User: What surface does this minibinder cover on its target, a spore coat protein from the Parcubacteria group?

Target: MIQGVAIKKVTAHKSEDGFFAELAKAGEEIFHEIRQTSYSETSAGAIKAFHNHKEYWEMWCVIKGRAKIVLADIREDSPTKGEIEVVMTGEGDMKVIAIPPGVAHGYQVLGTTPMGIIYHAGKEYDPANPGIEEIPHDSPMIGFDWSAV

Starting binder: QIDFTEFYNELKEDLKENIDDEEKMKEIVAAWAKKAKGLEENQLEMAADVIALAFAAARKKRKKKKKKKKKQ

Model: It covers several strands, a neighboring loop and the C-terminal tail, mainly using its first and third helices. Every structure here is computed, and every verdict on binding comes from a prediction rather than a measurement. Each variant is compared with the incumbent, the best design so far.

User: Take E45R/A56P, both in the binder's third helix. Glu45 forms a salt bridge with the target's Arg66, while Ala56 makes no steady contact.

Model: The pair is computed to be strongly unfavorable, and no reliable pose emerges. Arginine may repel Arg66 and proline may disturb the helix, but this variant cannot separate the two.

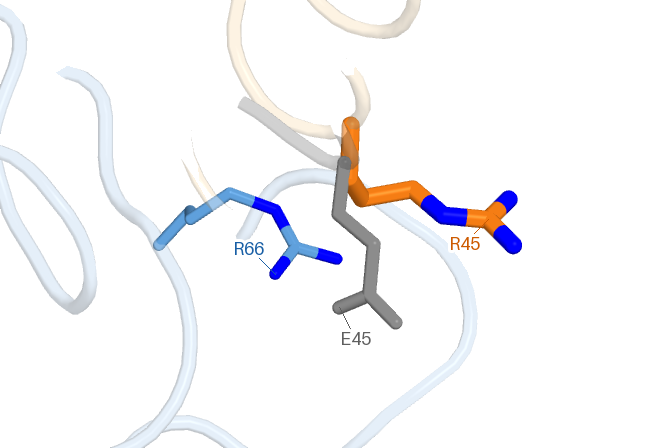
E45R beside Arg66, with the old side chain gray, the new one orange and the target's residues blue. Each close-up shows one of several predicted models, with close polar atoms joined by dashes; the text goes by what most predictions agree on, which may be fewer bonds.

User: What about L53E? Leu53, on that helix, rests against the target's Val149.

Model: It scores far below the incumbent, with no dependable placement. In this arrangement, a charge probably suits the hydrophobic Val149 poorly.

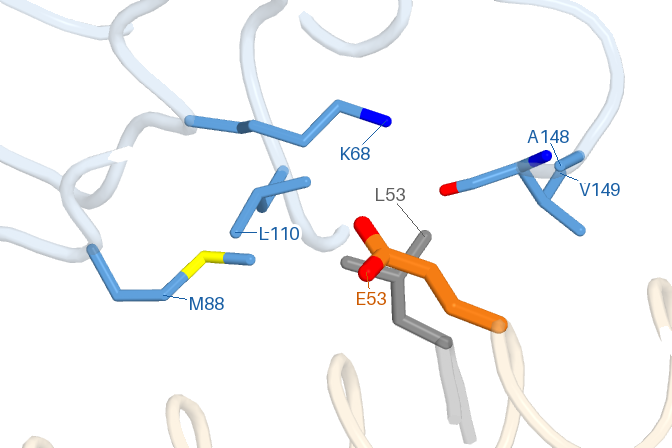
L53E laid onto the earlier pose, near the target's Lys68, Leu110 and Val149.

User: And M46S/K60R, also in the third helix? Met46 lies against the target's Arg66, Thr89 and Gly90, and Lys60 hydrogen-bonds to its Ser147.

Model: This is a poorer predicted binder whose position is uncertain. Serine is probably too small to replace methionine's packing, though Arg60 may contribute.

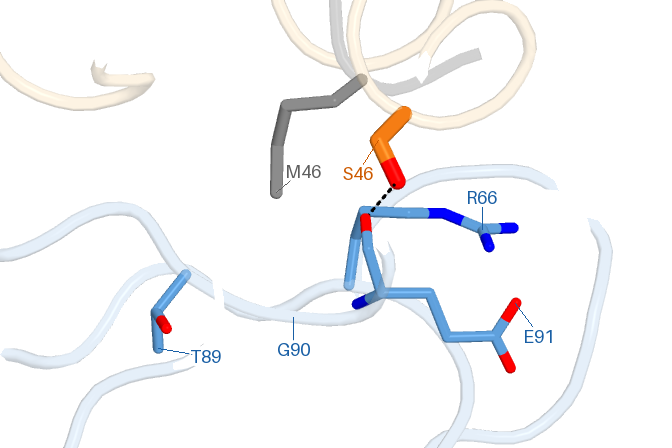
M46S with the target's Arg66, Thr89 and Gly90.

User: D3S/M46E changes that methionine along with Asp3, in the binder's opening loop. Asp3 forms salt bridges with the target's Lys9 and Lys95, close to its like-charged Asp93.

Model: The predicted effect is strongly negative, and the pose is unresolved. Losing the salt bridges and putting a charge into a packing site could each be costly.

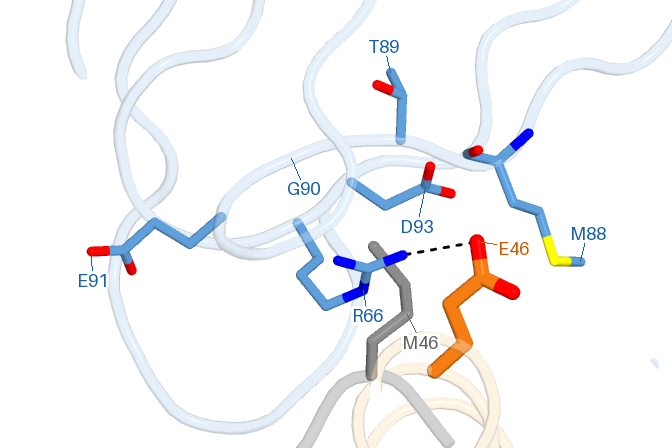
M46E with the target's Arg66, Met88 and Asp93.

User: What happens with D3K alone, at the aspartate bridging those lysines?

Model: It is predicted to impair binding severely, leaving no trustworthy pose. Repulsion from the target's Lys9 and Lys95 likely outweighs any attraction to Asp93.

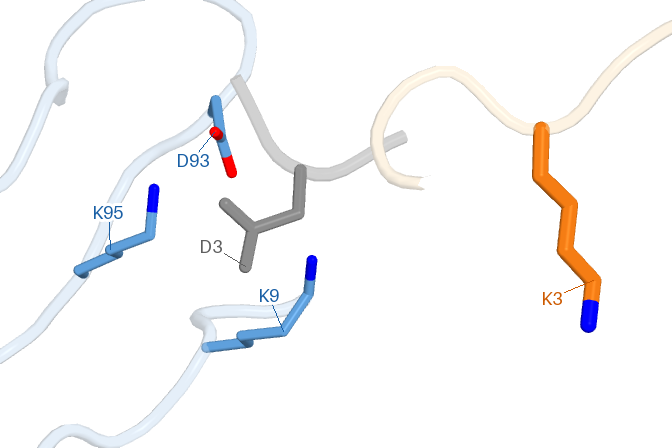
D3K laid onto the earlier pose, with the target's Lys9, Asp93 and Lys95.

User: How does E45T/A56P fare? Again, Glu45 pairs with the target's Arg66 and Ala56 has no steady partner.

Model: It scores about level with the incumbent, which stays. Thr45 packs against Arg66, and Pro56 remains clear of the target. The binder's Asp49 and Leu53 gain contacts with the target's Gly111 and Leu110, while its Gln43 loses a hydrogen bond. So this salt bridge appears dispensable, and since proline is tolerated here, arginine probably explains the earlier E45R/A56P result.

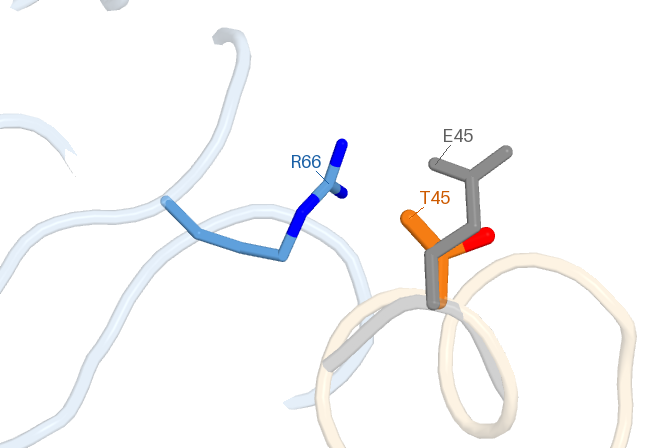
E45T beside the target's Arg66.

User: Consider F4N/Q43H. Phe4, in the first helix, lies against the target's Asp93 and makes a backbone hydrogen bond to it. Gln43, in a loop, touches the target's Gly92 and hydrogen-bonds to its backbone.

Model: That makes a much poorer predicted binder, with no settled pose. Asparagine offers less nonpolar surface and histidine may miss the hydrogen bond, but neither is isolated.

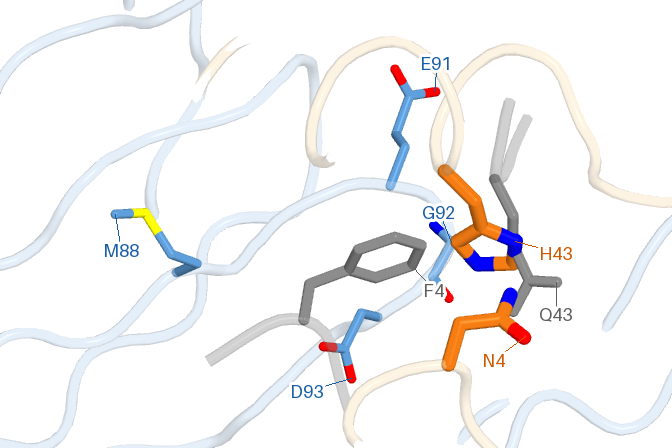
F4N/Q43H laid onto the earlier pose, with the target's Gly92 and Asp93.

User: And I2V/E40R, both in binder loops? Ile2 only grazes the target's Lys9 and Asp93, while Glu40 forms a salt bridge with its Lys14.

Model: The variant falls far below the incumbent in score and cannot be placed reliably. Repulsion between Arg40 and Lys14 is plausible, though the valine may also matter.

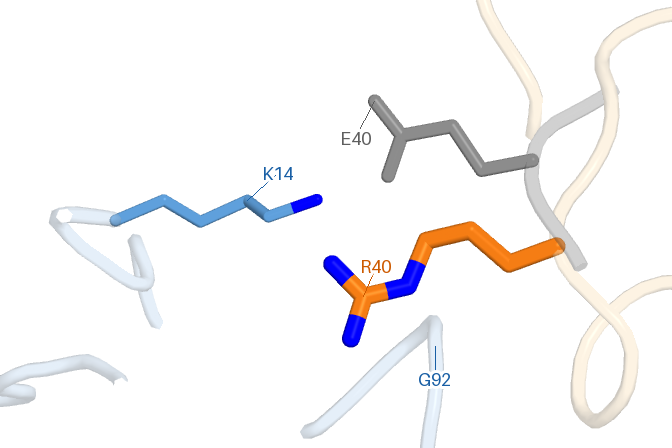
E40R laid onto the earlier pose, with the target's Lys14 and Gly92.

User: What of N42G/Q43N? The binder's loop residue Asn42 brushes the target's Glu91 and Gly92, and Gln43 bonds to the Gly92 backbone.

Model: The combination is computed to be unfavorable, and its pose is doubtful. Glycine may loosen the loop, or the shorter Asn43 may fall short of Gly92.

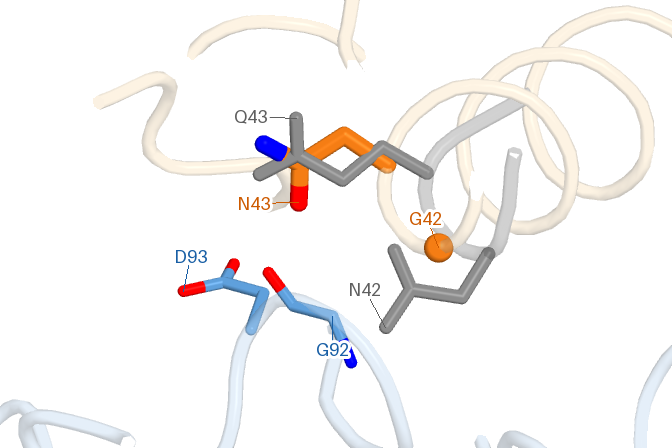
N42G/Q43N with the target's Gly92 and Asp93.

User: D3N/N42E alters the aspartate paired with the target's lysines and the asparagine skimming its Glu91. How does it do?

Model: The predicted effect is large and negative, with no clear binding position. Asparagine keeps aspartate's shape without its charge, which fits a need for an acid at position 3. However, Glu42 could also repel Glu91.

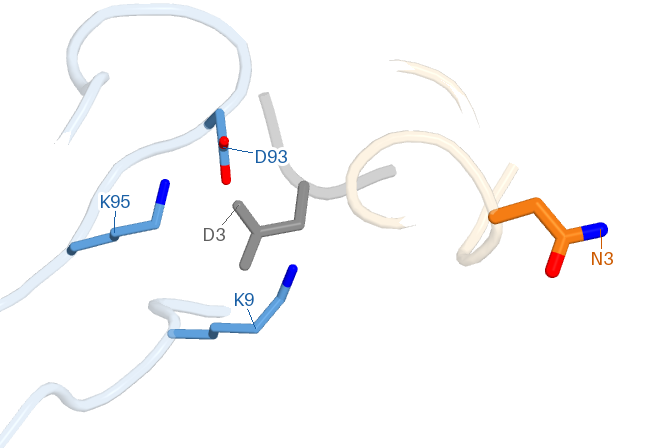
D3N laid onto the earlier pose, with the target's Lys9, Asp93 and Lys95.

User: How about F4M/K61Q? Phe4 contacts the target's Asp93, and Lys61, in the third helix, has no steady partner.

Model: It is predicted to improve binding greatly and becomes the incumbent. Met4 keeps the packing and backbone bond to Asp93, while Gln61 hydrogen-bonds to the backbone of the target's Val149. The binder's Lys16, Met46 and Asp49 gain contacts with the target's Val149, Met88 and Gly111, respectively. Met46 leaves Gly90, and the binder's Glu40 loses its salt bridge. A better grip on the tail may help, but neither change can take sole credit.

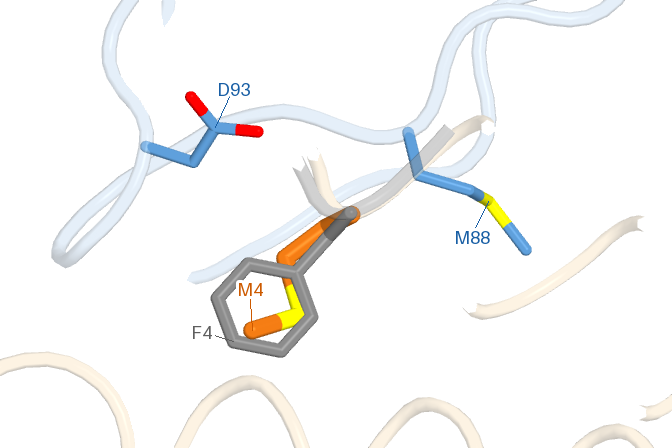
F4M with the target's Met88 and Asp93.

User: What does L53E do in this background, where the binder's Leu53 rests on the target's Leu110?

Model: Here it scores above the incumbent and is carried forward. Glu53 still touches Leu110, and also packs against the target's Lys68, forms a salt bridge with it and hydrogen-bonds to Gln108. Along the tail, the binder's Gln61 meets Ala148 and its Lys64 engages Asp145 and Ser147, although a few packing contacts elsewhere go. The same change scores far lower in the starting design, so its value probably depends on the helix sitting where glutamate can reach polar partners.

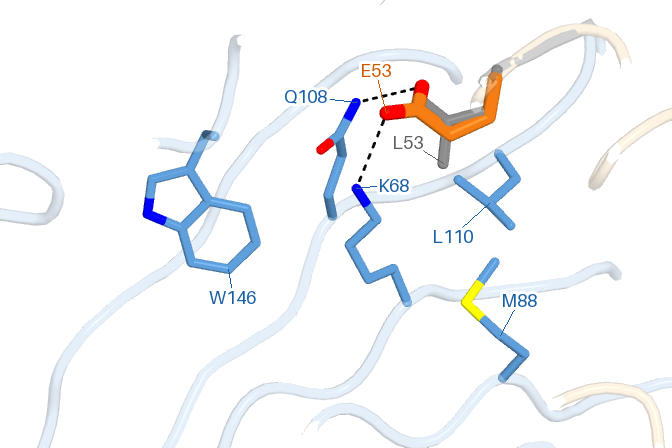
L53E with the target's Lys68, Gln108 and Leu110.

User: Consider M46F/K64R. Met46 now touches the target's Arg66, Met88 and Thr89. Lys64, in the same helix, pairs with its Asp145 and bonds to the Ser147 backbone.

Model: This is a better predicted binder, so it takes over as incumbent. Phe46 keeps methionine's contacts and extends across the target's Gly90, Gly92 and Asp93. Arg64 preserves both polar links and adds packing against Ser147. The binder's Tyr8 also reaches the target's Lys68, as Glu53 loses its packing there but keeps the salt bridge. A flat ring plausibly suits a glycine-rich loop, though the arginine may share the credit.

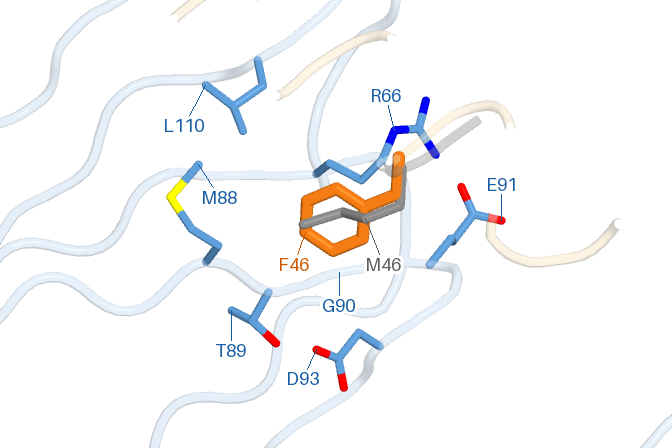
M46F with the target's Arg66, Met88, Thr89, Gly90 and Asp93.

User: And T5V? Thr5, in the first helix, hydrogen-bonds to the backbone of the target's Met88.

Model: The change is computed to be highly unfavorable. Val5 touches Met88 without the hydrogen bond, and the binder's Tyr8, Leu15 and Ala57 lose contacts with the target's Val86, Val149 and Ser147. Valine is nearly threonine's shape, so the missing hydroxyl is the likely cause.

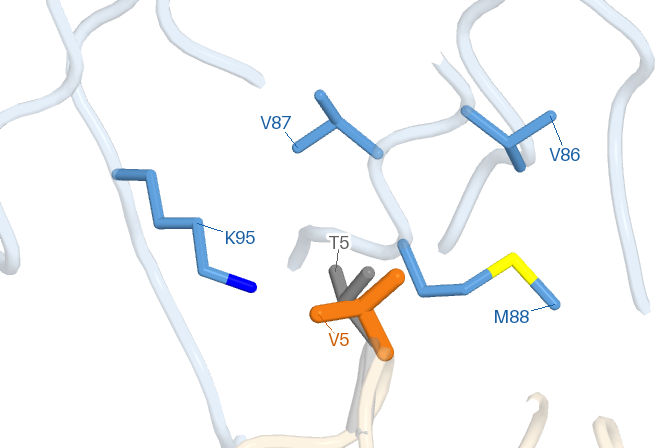
T5V with the target's Val86, Val87 and Met88.

User: What about E45W/F46W? Glu45 lies against the target's Arg66 in a salt bridge, and Phe46 spans Arg66, Met88 and the adjoining loop.

Model: Together they are predicted to impair binding sharply. Trp45 finds no steady partner, while Trp46 keeps most contacts, trading the target's Gly92 for Glu91. The binder's Asp49 loses its Arg66 salt bridge and Gly111 contact, and its Val50 leaves Met88. The bulky rings may displace the helix, leaving Arg66 without either acid, though which ring matters is unclear.

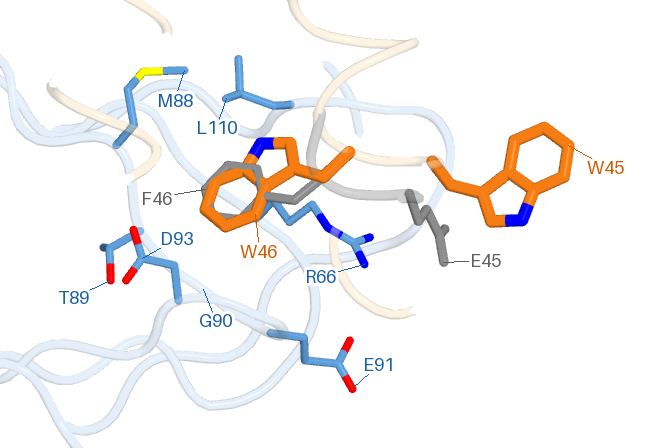
E45W/F46W with the target's Arg66, Met88 and Glu91.

User: How does K60Q compare? The binder's Lys60 currently rests against the target's Ser147.

Model: The predicted effect is neutral, and the incumbent is retained. Gln60 keeps the packing and adds a hydrogen bond to Ser147. The charge seems unnecessary, and an exposed hydrogen bond may gain little over bonding to water.

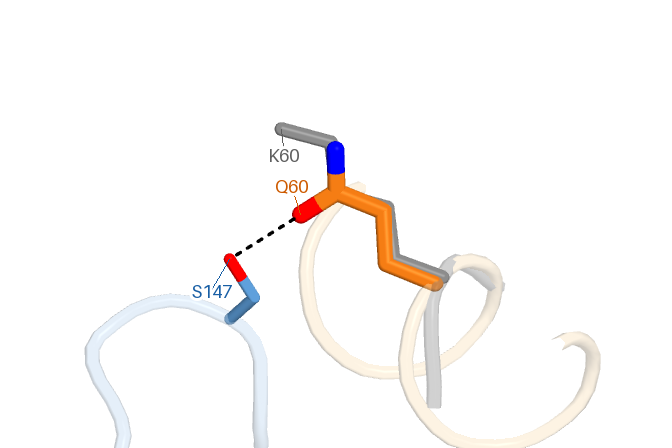
K60Q beside the target's Ser147.

User: And L15W? Leu15, in the first helix, touches the target's Val149.

Model: It scores far below the incumbent. Trp15 still touches Val149, but the binder's Lys16 and Ala58 lose that residue and its Ala57 loses Ser147, despite a new hydrogen bond from Arg64 to that serine. The large ring probably crowds the tail away from the helices.

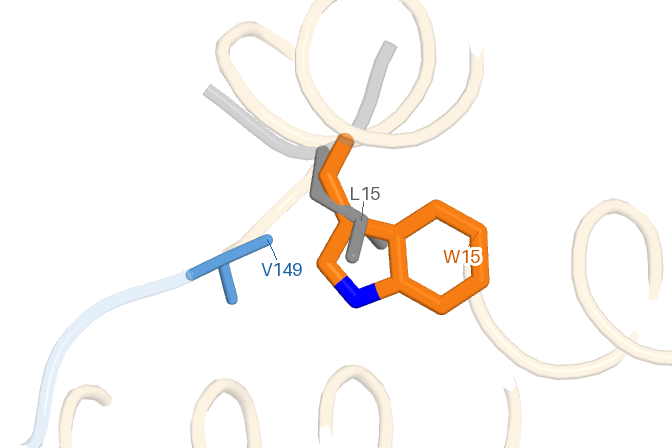
L15W beside the target's Val149.

User: Which design comes out best overall?

Model: The one carrying F4M/M46F/L53E/K61Q/K64R. It is a far better predicted binder than the start, with a confidently modelled interface.

Final binder: QIDMTEFYNELKEDLKENIDDEEKMKEIVAAWAKKAKGLEENQLEFAADVIAEAFAAARKQRKRKKKKKKKQ

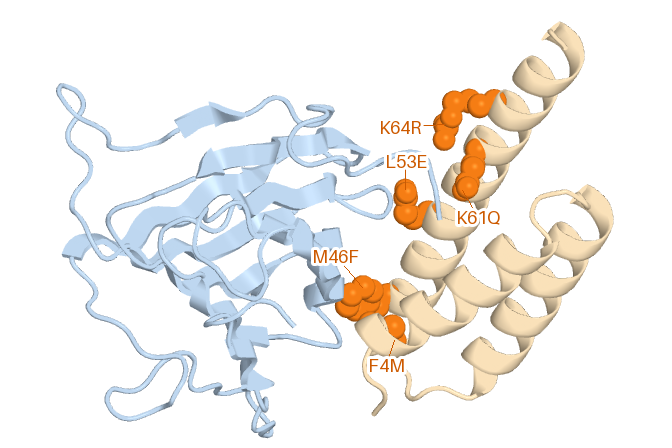
The final complex, with the target pale blue, the binder pale orange and side chains that differ from the start as orange spheres.

User: So what does this target want from a binder?

Model: The predictions favor acids facing its basic residues: Asp3 for the target's Lys9 and Lys95, Asp49 for Arg66, and Glu53 for Lys68 when the helix is suitably placed. Binder position 45 tolerates threonine as well as glutamate.

Around the target's Met88 and adjoining loop, they favor a hydroxyl at binder position 5 and packing from Met4, Tyr8 and Phe46. Along the tail, the best design sets Leu15 and Ala58 against the target's Val149, bonds Gln61 to its backbone and pairs Arg64 with Asp145, while position 60 accepts lysine or glutamine. Several of these residues are supported only by modelled contacts or paired changes.

The predictions argue against positive charge at binder position 3, valine at 5 and tryptophan at 15. Less certainly, they disfavor arginine at 40 or 45, serine or glutamate at 46, and tryptophans together at 45 and 46.